# A nanobody against a Pseudomonas GreA/GreB family elongation factor

The target is a GreA/GreB family elongation factor from Pseudomonas.

Target sequence: MSQAPVDKQLIARQVVEQLGTDLLAAEQAARVAHETATHEENIAENKYDTLGLEAAYLAAGQARRVEEIGLSLRAWRQLQLRPYDKALGIRLSALVLVADENGHEQWLFLGPEGAALKIHIQQQAILVLSPHAPLGQRLLGRHPGDEIELTVAGRVHHHEIIAAY

Starting nanobody, numbered sequentially along the chain: QVQLVESGGGLVQAGGSLRLSCAASGFTFRIYIMAWYRQAPGKEREWVAAISTVNGYTKYADSVKGRFTISRDNAKNTVYLQMNSLKPEDTAVYYCYVETYPDYWGQGTQVTVSA

Predicted complex (target, then binder):
């Protein structure tokens, strides 16, 4: 089993940093939505059955977003990084190289939910996804040399798993 | 308060069958892989079988293929190992393994297969 070409701890660290930034932004959006819902100049109190309920609904949605990011951040901070295990195959914390039908390669990192994002490390783009994302589901338990199929919008896309770490 | 509770071990004659279960509780994160490992006296712990909870893929060590079947009940977070055609070489402590963000091991259950 060879060493990963990119340090997986650095990948996880960058995702944690991005989630932290996202959390701060979501917290600010929630504060703004809350202030809008409770603002005295809002005519909502004379129509509070309608306008106030809309503002309260939006504020509740922002609060839920904050909670979701917080849960994801906690999961990523607790993530145990594992080397590729031939018996278990591709699993959580795997760094995976796939190639499409045209030979275009893509680096993937399989991580906890809530961080479907692309990061750059040493100018290498890495797509972060969870085992519940369509491609992640196909990868879980597989091995280098396997071919996987993914149907997107009615089209079947083929990928070959080139390497896993 | 994560708990893995293994059961179903015991003494059985060669050619017999046993069914192990491992109930997982107290997890706050999704479980992605459940597996069985075993360790015979004086030997290293070895992998036996695994199942992915997301897509249902199963995998088996060569030494148990065709004789053992891993299955799961996701509603109860329980994994089973049906062991048929048991051999004395299957004698070991069998451990449940659960993979989530950290991984967890059960306490083990003894399986003894007499000649």
């Amino acid at each position: 089993m060879s060493q990963a070409p990119v340090d997986k701890q650095l990948i996880a660290r960058q995702v944690v940093e991005q989630l932290g930034t996202d959390l701060l932004a979501a917290e600010q959006a929630a504060r703004v939505a809350h202030e809008t819902a409770t603002h005295e100049e809002n005519i909502a109190e004379n129509k509070y059955d309608t306008l106030g309920l809309e503002a309260a609904y939006l504020a509740a949605g922002q609060a839920r977003r904050v909670e979701e990011i917080g849960l994801s951040l906690r999961a990523w901070r607790q993530l145990q990084l594992r080397p590729y295990d031939k018996a278990l195959g591709i699993r959580l914390s795997a760094l995976v190289l796939v190639a499409d039908e045209n030979g275009h390669e893509q680096w993937l990192f399989l991580g906890p939910e809530g961080a479907a994002l692309k990061i750059h490390i040493q100018q290498q783009a890495i797509l972060v996804l969870s085992p519940h994302a369509p491609l992640g589901q196909r990868l879980l338990g597989r091995h280098p040399g396997d071919e996987i199929e993914l149907t997107v919008a009615g089209r079947v896309h083929h990928h070959e798993i080139i390497a896993a770490y | 308060q994560v708990q893995l509770v293994e059961s179903g071990g015991g003494l059985v004659q060669a050619g017999g069958s046993l069914r192990l279960s491992c109930a997982a509780s107290g997890f706050t994160f999704r479980i992605y892989i459940m597996a069985w490992y075993r360790q015979a006296p004086g030997k290293e712990r070895e992998w036996v079988a695994a199942i992915s909870t997301v897509n249902g893929y199963t995998k088996y060590a060569d030494s148990v293929k065709g004789r053992f079947t891993i299955s799961r009940d996701n509603a109860k977070n329980t994994v089973y190992l049906q062991m048929n055609s048991l051999k004395p070489e299957d004698t070991a402590v069998y451990y449940c393994y659960v993979e989530t963000y950290p991984d967890y091991w059960g306490q083990g259950t003894q399986v003894t297969v007499s000649a």

Every structure and effect reported here comes from computational prediction of the interface, and none is measured.

## The CDR loops around target Arg82 and Arg91

Round 1 applies Arg30→Ser + Thr100→Asn to the starting nanobody, the initial reference. In CDR1, Arg30 forms a salt bridge with target Glu113 and rests on His132; in CDR3, the Thr100 backbone hydrogen-bonds to target Arg82. Predicted affinity decreases sharply. The variant cannot be placed reliably, so its contacts are unknown. Losing the charge pair is a possible cause, but neither mutation is isolated.

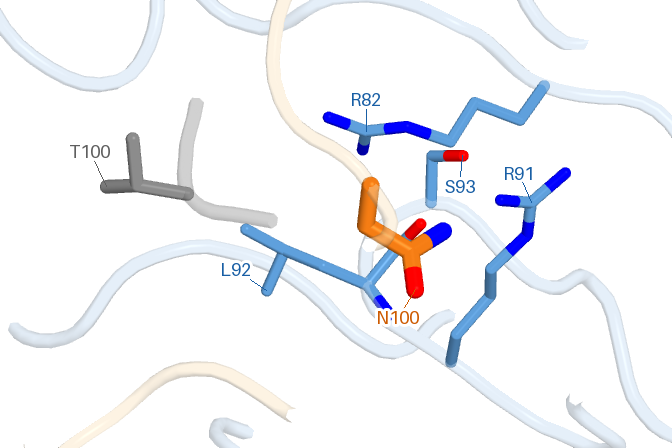
Thr100→Asn laid onto the reference pose, with the old side chain gray, the new one orange, and target Arg82, Arg91, Leu92 and Ser93 blue. Here and below, any dashes link polar atoms that lie close in one sampled model; the text follows the consensus of the predictions, so the two can differ.

Round 2 tests Phe29→Met + Ser52→Lys. Phe29 lies against the target helix at Arg74, Ala75 and Gln78, and Ser52 in CDR2 meets target Leu140. The pair ranks worse, and its binding geometry is uncertain. Methionine may cover the helix less well than a flat ring, or a long, charged lysine may fit poorly beside leucine.

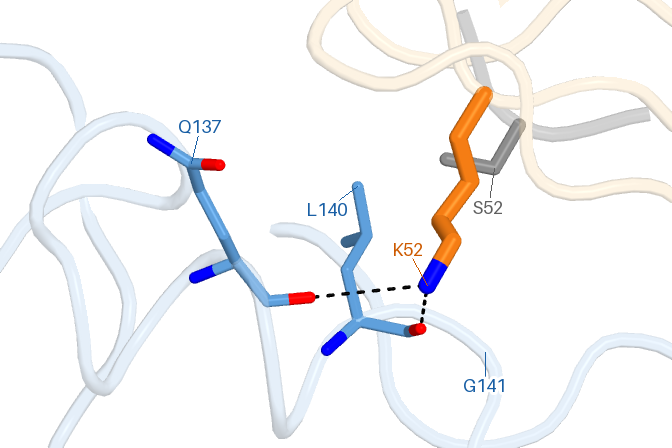
Ser52→Lys with target Gln137, Leu140 and Gly141.

Round 3 combines Ala35→Val + Thr100→Asn. Ala35 only grazes target Leu88, while Thr100 makes its backbone bond to target Arg82. The change is computed to be unfavorable, with no dependable model of the complex. Asn100 is shared with round 1, which suggests, without proving, that it disturbs the shape of CDR3.

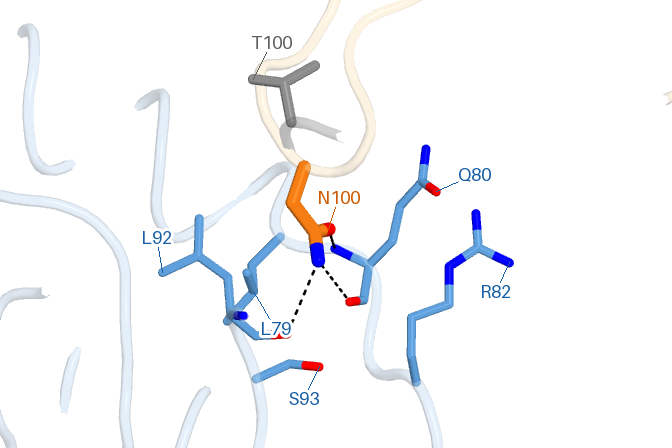
Thr100→Asn with target Leu79, Gln80, Arg82 and Leu92.

Round 4 makes Ile33→Val + Asp103→Gly. Ile33 leans on target Arg91, and the Asp103 backbone hydrogen-bonds to target Gln80. This is a far poorer predicted binder, whose position on the target is unresolved. Valine shortens a contacting side chain, and glycine may loosen CDR3 while removing a negative charge near the target's arginines.

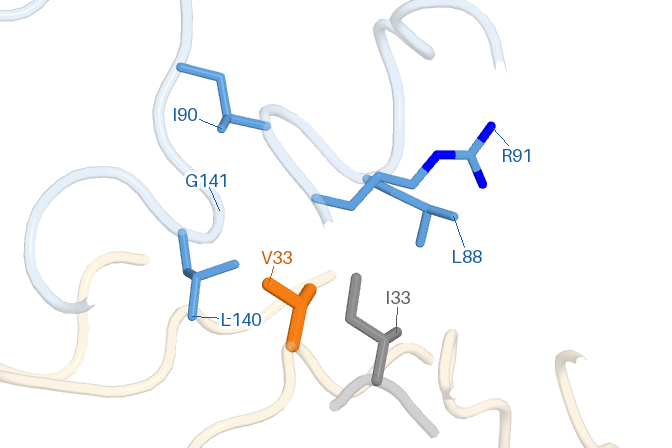
Ile33→Val with target Leu88, Ile90, Arg91 and Leu140.

## CDR2 and the target surface from Pro131 to Arg142

Round 5 introduces Asn55→Phe + Tyr57→Leu. Asn55 hydrogen-bonds to the target backbone at Gln137 and Leu140, and Tyr57 covers target Gly141 and Arg142. The mutations are predicted to diminish binding greatly. No trustworthy arrangement emerges, but a phenylalanine side chain cannot make asparagine's hydrogen bonds, and leucine lacks tyrosine's flat face. Either loss could matter.

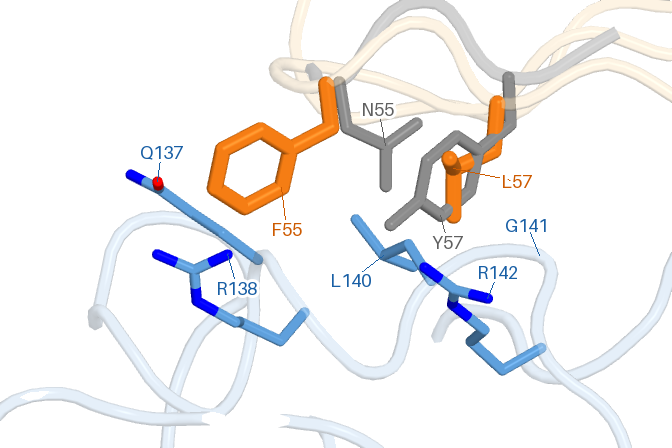
Asn55→Phe + Tyr57→Leu with target Gln137, Leu140, Gly141 and Arg142.

Round 6 tries Tyr57→His + Tyr101→Ile. Tyr57 lies over target Gly141 and Arg142. Tyr101 contacts target Ala75, Leu79, Leu92 and Pro112, and its backbone bonds to target Gln80 and Arg82. The variant ranks far worse, and its contacts cannot be read with confidence. Both side chains shrink, so lost surface at either site is a plausible reason.

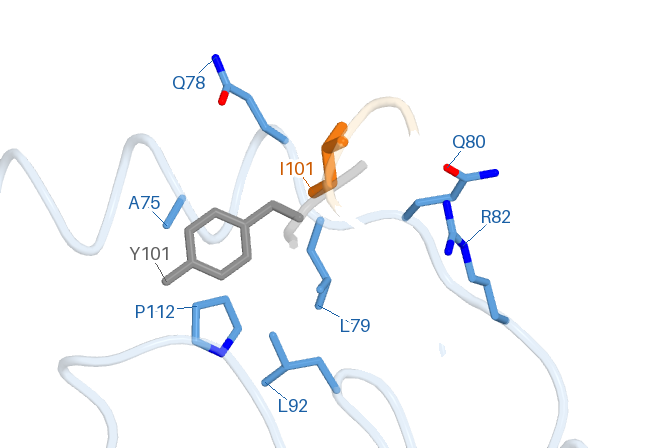
Tyr101→Ile with target Ala75, Leu79, Leu92 and Pro112.

Round 7 pairs Val54→Thr + Thr100→Ile. Val54 sits among target Pro131, Gln137 and Leu140, and Thr100 holds target Arg82 through its backbone. Predicted affinity decreases steeply, and the starting design remains the reference. The docking is again uncertain. A hydroxyl at position 54 may be costly in a largely nonpolar patch, or CDR3 may depend on its threonine.

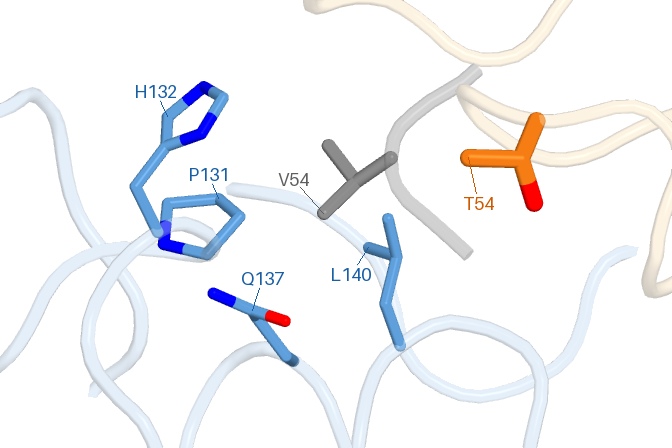
Val54→Thr laid onto the reference pose, with target Pro131, His132, Gln137 and Leu140.

Round 8 tests Val54→Ile + Glu99→Ser. Val54 occupies the patch just described. Glu99 lies against target Arg82 and Arg91, forming a salt bridge with the latter and a hydrogen bond to the target's Leu92 backbone. The variant ranks better and becomes the reference.

Ile54 keeps valine's contacts and also reaches target His132, while Ser99 hardly meets the arginines. Binder Asp103 now forms a salt bridge with target Arg91, and binder Tyr32 gains a hydrogen bond to target His132. The larger nonpolar side chain may fill the patch better while Asp103 compensates for the missing glutamate, though the two mutations cannot be credited separately.

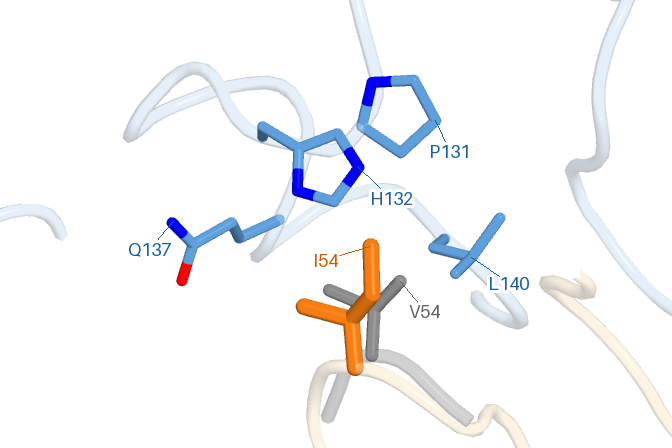
Val54→Ile with target Pro131, His132, Gln137 and Leu140.

Round 9 makes Arg30→His + Tyr57→Gln. In this reference, Arg30 rests on target His132, and Tyr57 on target Gly141 and Arg142. The pair is computed to be strongly unfavorable. His30 keeps the histidine contact, but Gln57 only skims its partners. Binder Lys59 also lets go of target Leu88 and bonds to the backbone of target Lys86. Together with rounds 5 and 6, this suggests that the broad tyrosine ring helps seat CDR2.

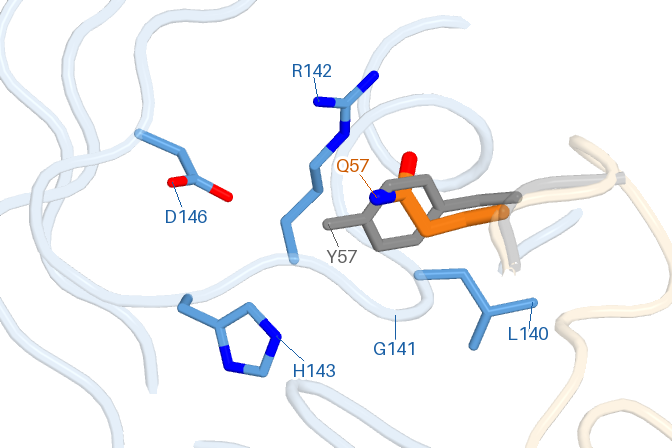
Tyr57→Gln with target Leu140, Gly141, Arg142 and His143.

Round 10 introduces Ile33→Leu + Ser52→Ala, at residues touching target Arg91 and Leu140, respectively. The result is a poorer predicted binder. Both contacts persist, Leu33 adds one with target Leu88, and binder Arg30 gains a hydrogen bond to target His132. The contacts do not explain the decline.

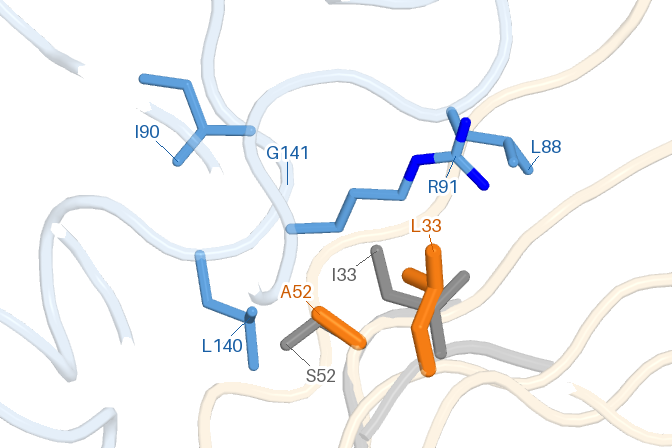
Ile33→Leu + Ser52→Ala with target Leu88, Arg91 and Leu140.

## CDR3 and neighboring loops, from the target's Ala75 helix to Leu88

Round 11 combines Ser52→Val + Tyr101→Val. Ser52 meets target Leu140, while Tyr101 spans target Ala75, Leu79, Leu92 and Pro112. The pair is predicted to boost binding, and both mutations join the reference.

Val52 stays against target Leu140, and Val101 settles on target Ala75 and Gln78. Binder Pro102 now touches target Gln80, and binder Arg30 hydrogen-bonds to target His132. Binder Ile54 and Asn55 lose their links to target Leu140, and the backbone bonds at binder positions 100 and 101 are absent from this model. At position 52, valine may suit the neighboring leucine better than small serine or alanine, or charged lysine. The gain could equally come from position 101.

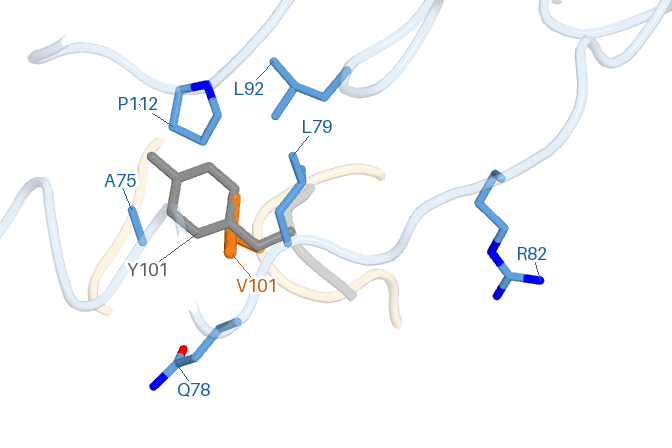
Tyr101→Val with target Ala75, Gln78, Leu79, Leu92 and Pro112.

Round 12 tries Lys59→Leu + Tyr97→Asp. Lys59 hydrogen-bonds to target His143 and to the target backbone at Ala87, Leu88 and Gly141. Tyr97 presses against target Leu88 and bonds to Arg91. The variant ranks far worse and has no reliable placement. Leucine cannot replace the amino group that links these target loops, and aspartate lacks tyrosine's reach and ring, so both may contribute.

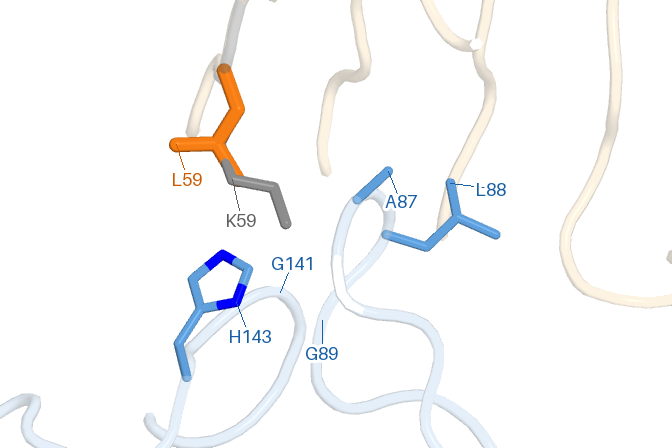
Lys59→Leu laid onto the reference pose, with target Ala87, Leu88, Gly141 and His143.

Round 13 tests Ala35→Ser + Tyr97→His. Ala35 is at the edge of contact with target Leu88, and Tyr97 engages target Leu88 and Arg91. Predicted affinity decreases. Both new residues only brush Leu88, and the hydrogen bond to Arg91 is gone, probably because histidine is too short. Contacts also shift elsewhere: binder Arg30 leaves target His132 as binder Ile31 reaches it, and binder Phe29 loses target Ala75.

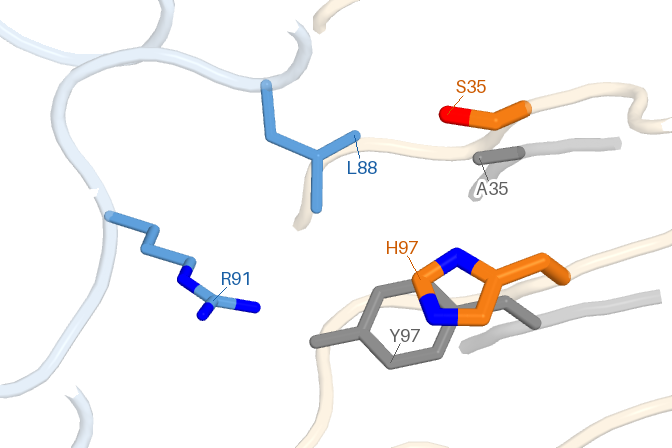
Ala35→Ser + Tyr97→His with target Leu88 and Arg91.

Round 14 makes Tyr32→Leu + Pro102→Val. Tyr32 lies among target Leu92, Pro131, His132 and Leu140, hydrogen-bonding to the histidine, and Pro102 touches target Gln80. The change is computed to be favorable and is carried forward as the reference.

Leu32 gives up the histidine but keeps the nonpolar partners, and Val102 meets target Gln78. Binder Phe29 also contacts Gln78, binder Val101 reaches target Leu79, and binder Thr100 recovers its backbone bond to target Arg82. Hydrophobic contact may be enough at position 32, and removing proline's constraint may let CDR3 lie closer to the target.

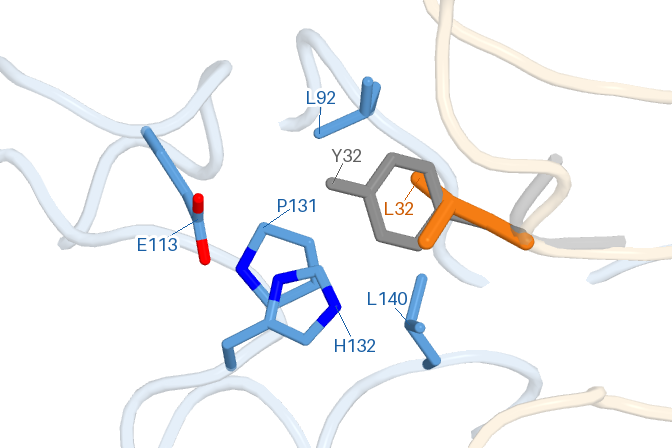
Tyr32→Leu with target Leu92, Pro131, His132 and Leu140.

Round 15 pairs Lys59→Asn + Val101→Ser. Lys59 bonds to target Ala87, Leu88, Gly141 and His143. Val101 now contacts target Ala75, Gln78, Leu79 and Pro112, with backbone bonds to target Gln80 and Arg82. The variant ranks worse, so the reference stands.

Asn59 scarcely reaches target Ala87 and His143. Ser101 keeps the backbone bonds but otherwise rests only on target Leu79. New hydrogen bonds from binder Asn55 to target Leu140 and from binder Ser99 to target Arg82 apparently cannot offset the lost reach and nonpolar surface.

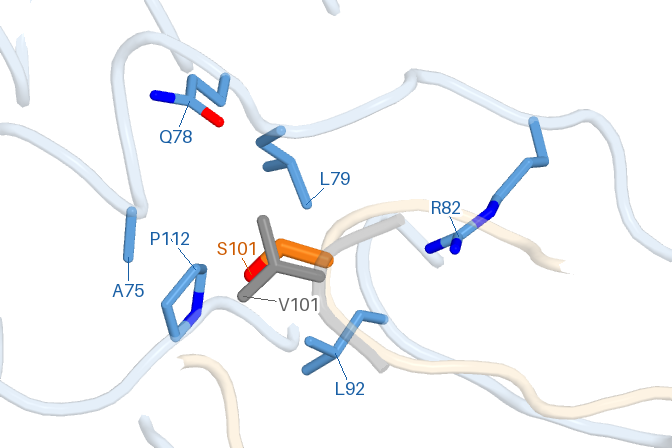
Val101→Ser with target Ala75, Gln78, Leu79 and Pro112.

## The whole interface

The best design is that of round 14, carrying Tyr32→Leu + Ser52→Val + Val54→Ile + Glu99→Ser + Tyr101→Val + Pro102→Val. It ranks far better than the start, and its interface is predicted with confidence.

Final sequence: QVQLVESGGGLVQAGGSLRLSCAASGFTFRILIMAWYRQAPGKEREWVAAIVTINGYTKYADSVKGRFTISRDNAKNTVYLQMNSLKPEDTAVYYCYVSTVVDYWGQGTQVTVSA

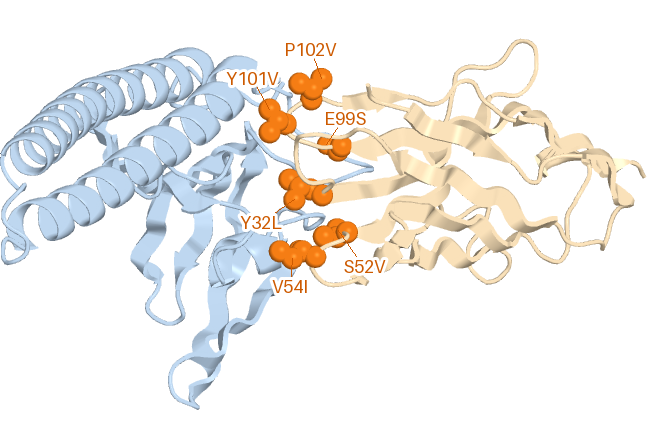
The final complex, with the target pale blue, the binder pale orange and side chains that differ from the start as orange spheres.

Because mutations come in pairs, preferences at single positions are inferences. The predictions favor aliphatic side chains at binder positions 32, 52 and 54, facing the target surface around Leu92, Pro131, Gln137 and Leu140. They also favor valines at binder positions 101 and 102 beside the target's Ala75 and Gln78, with the CDR3 backbone bonded to target Gln80 and Arg82. Binder Asp103 pairs with target Arg82 and Arg91, and an acid at position 99 appears dispensable.

The predictions further favor keeping the long hydrogen-bond donor Lys59 between the target's loops, Tyr57 over target Gly141 and Arg142, and Tyr97 against target Leu88 and Arg91. Shorter replacements at these binder positions always accompany poorer predicted binding, as do a polar threonine at 54 or serine at 101, and every tested replacement of Ile33, Ala35 or Thr100.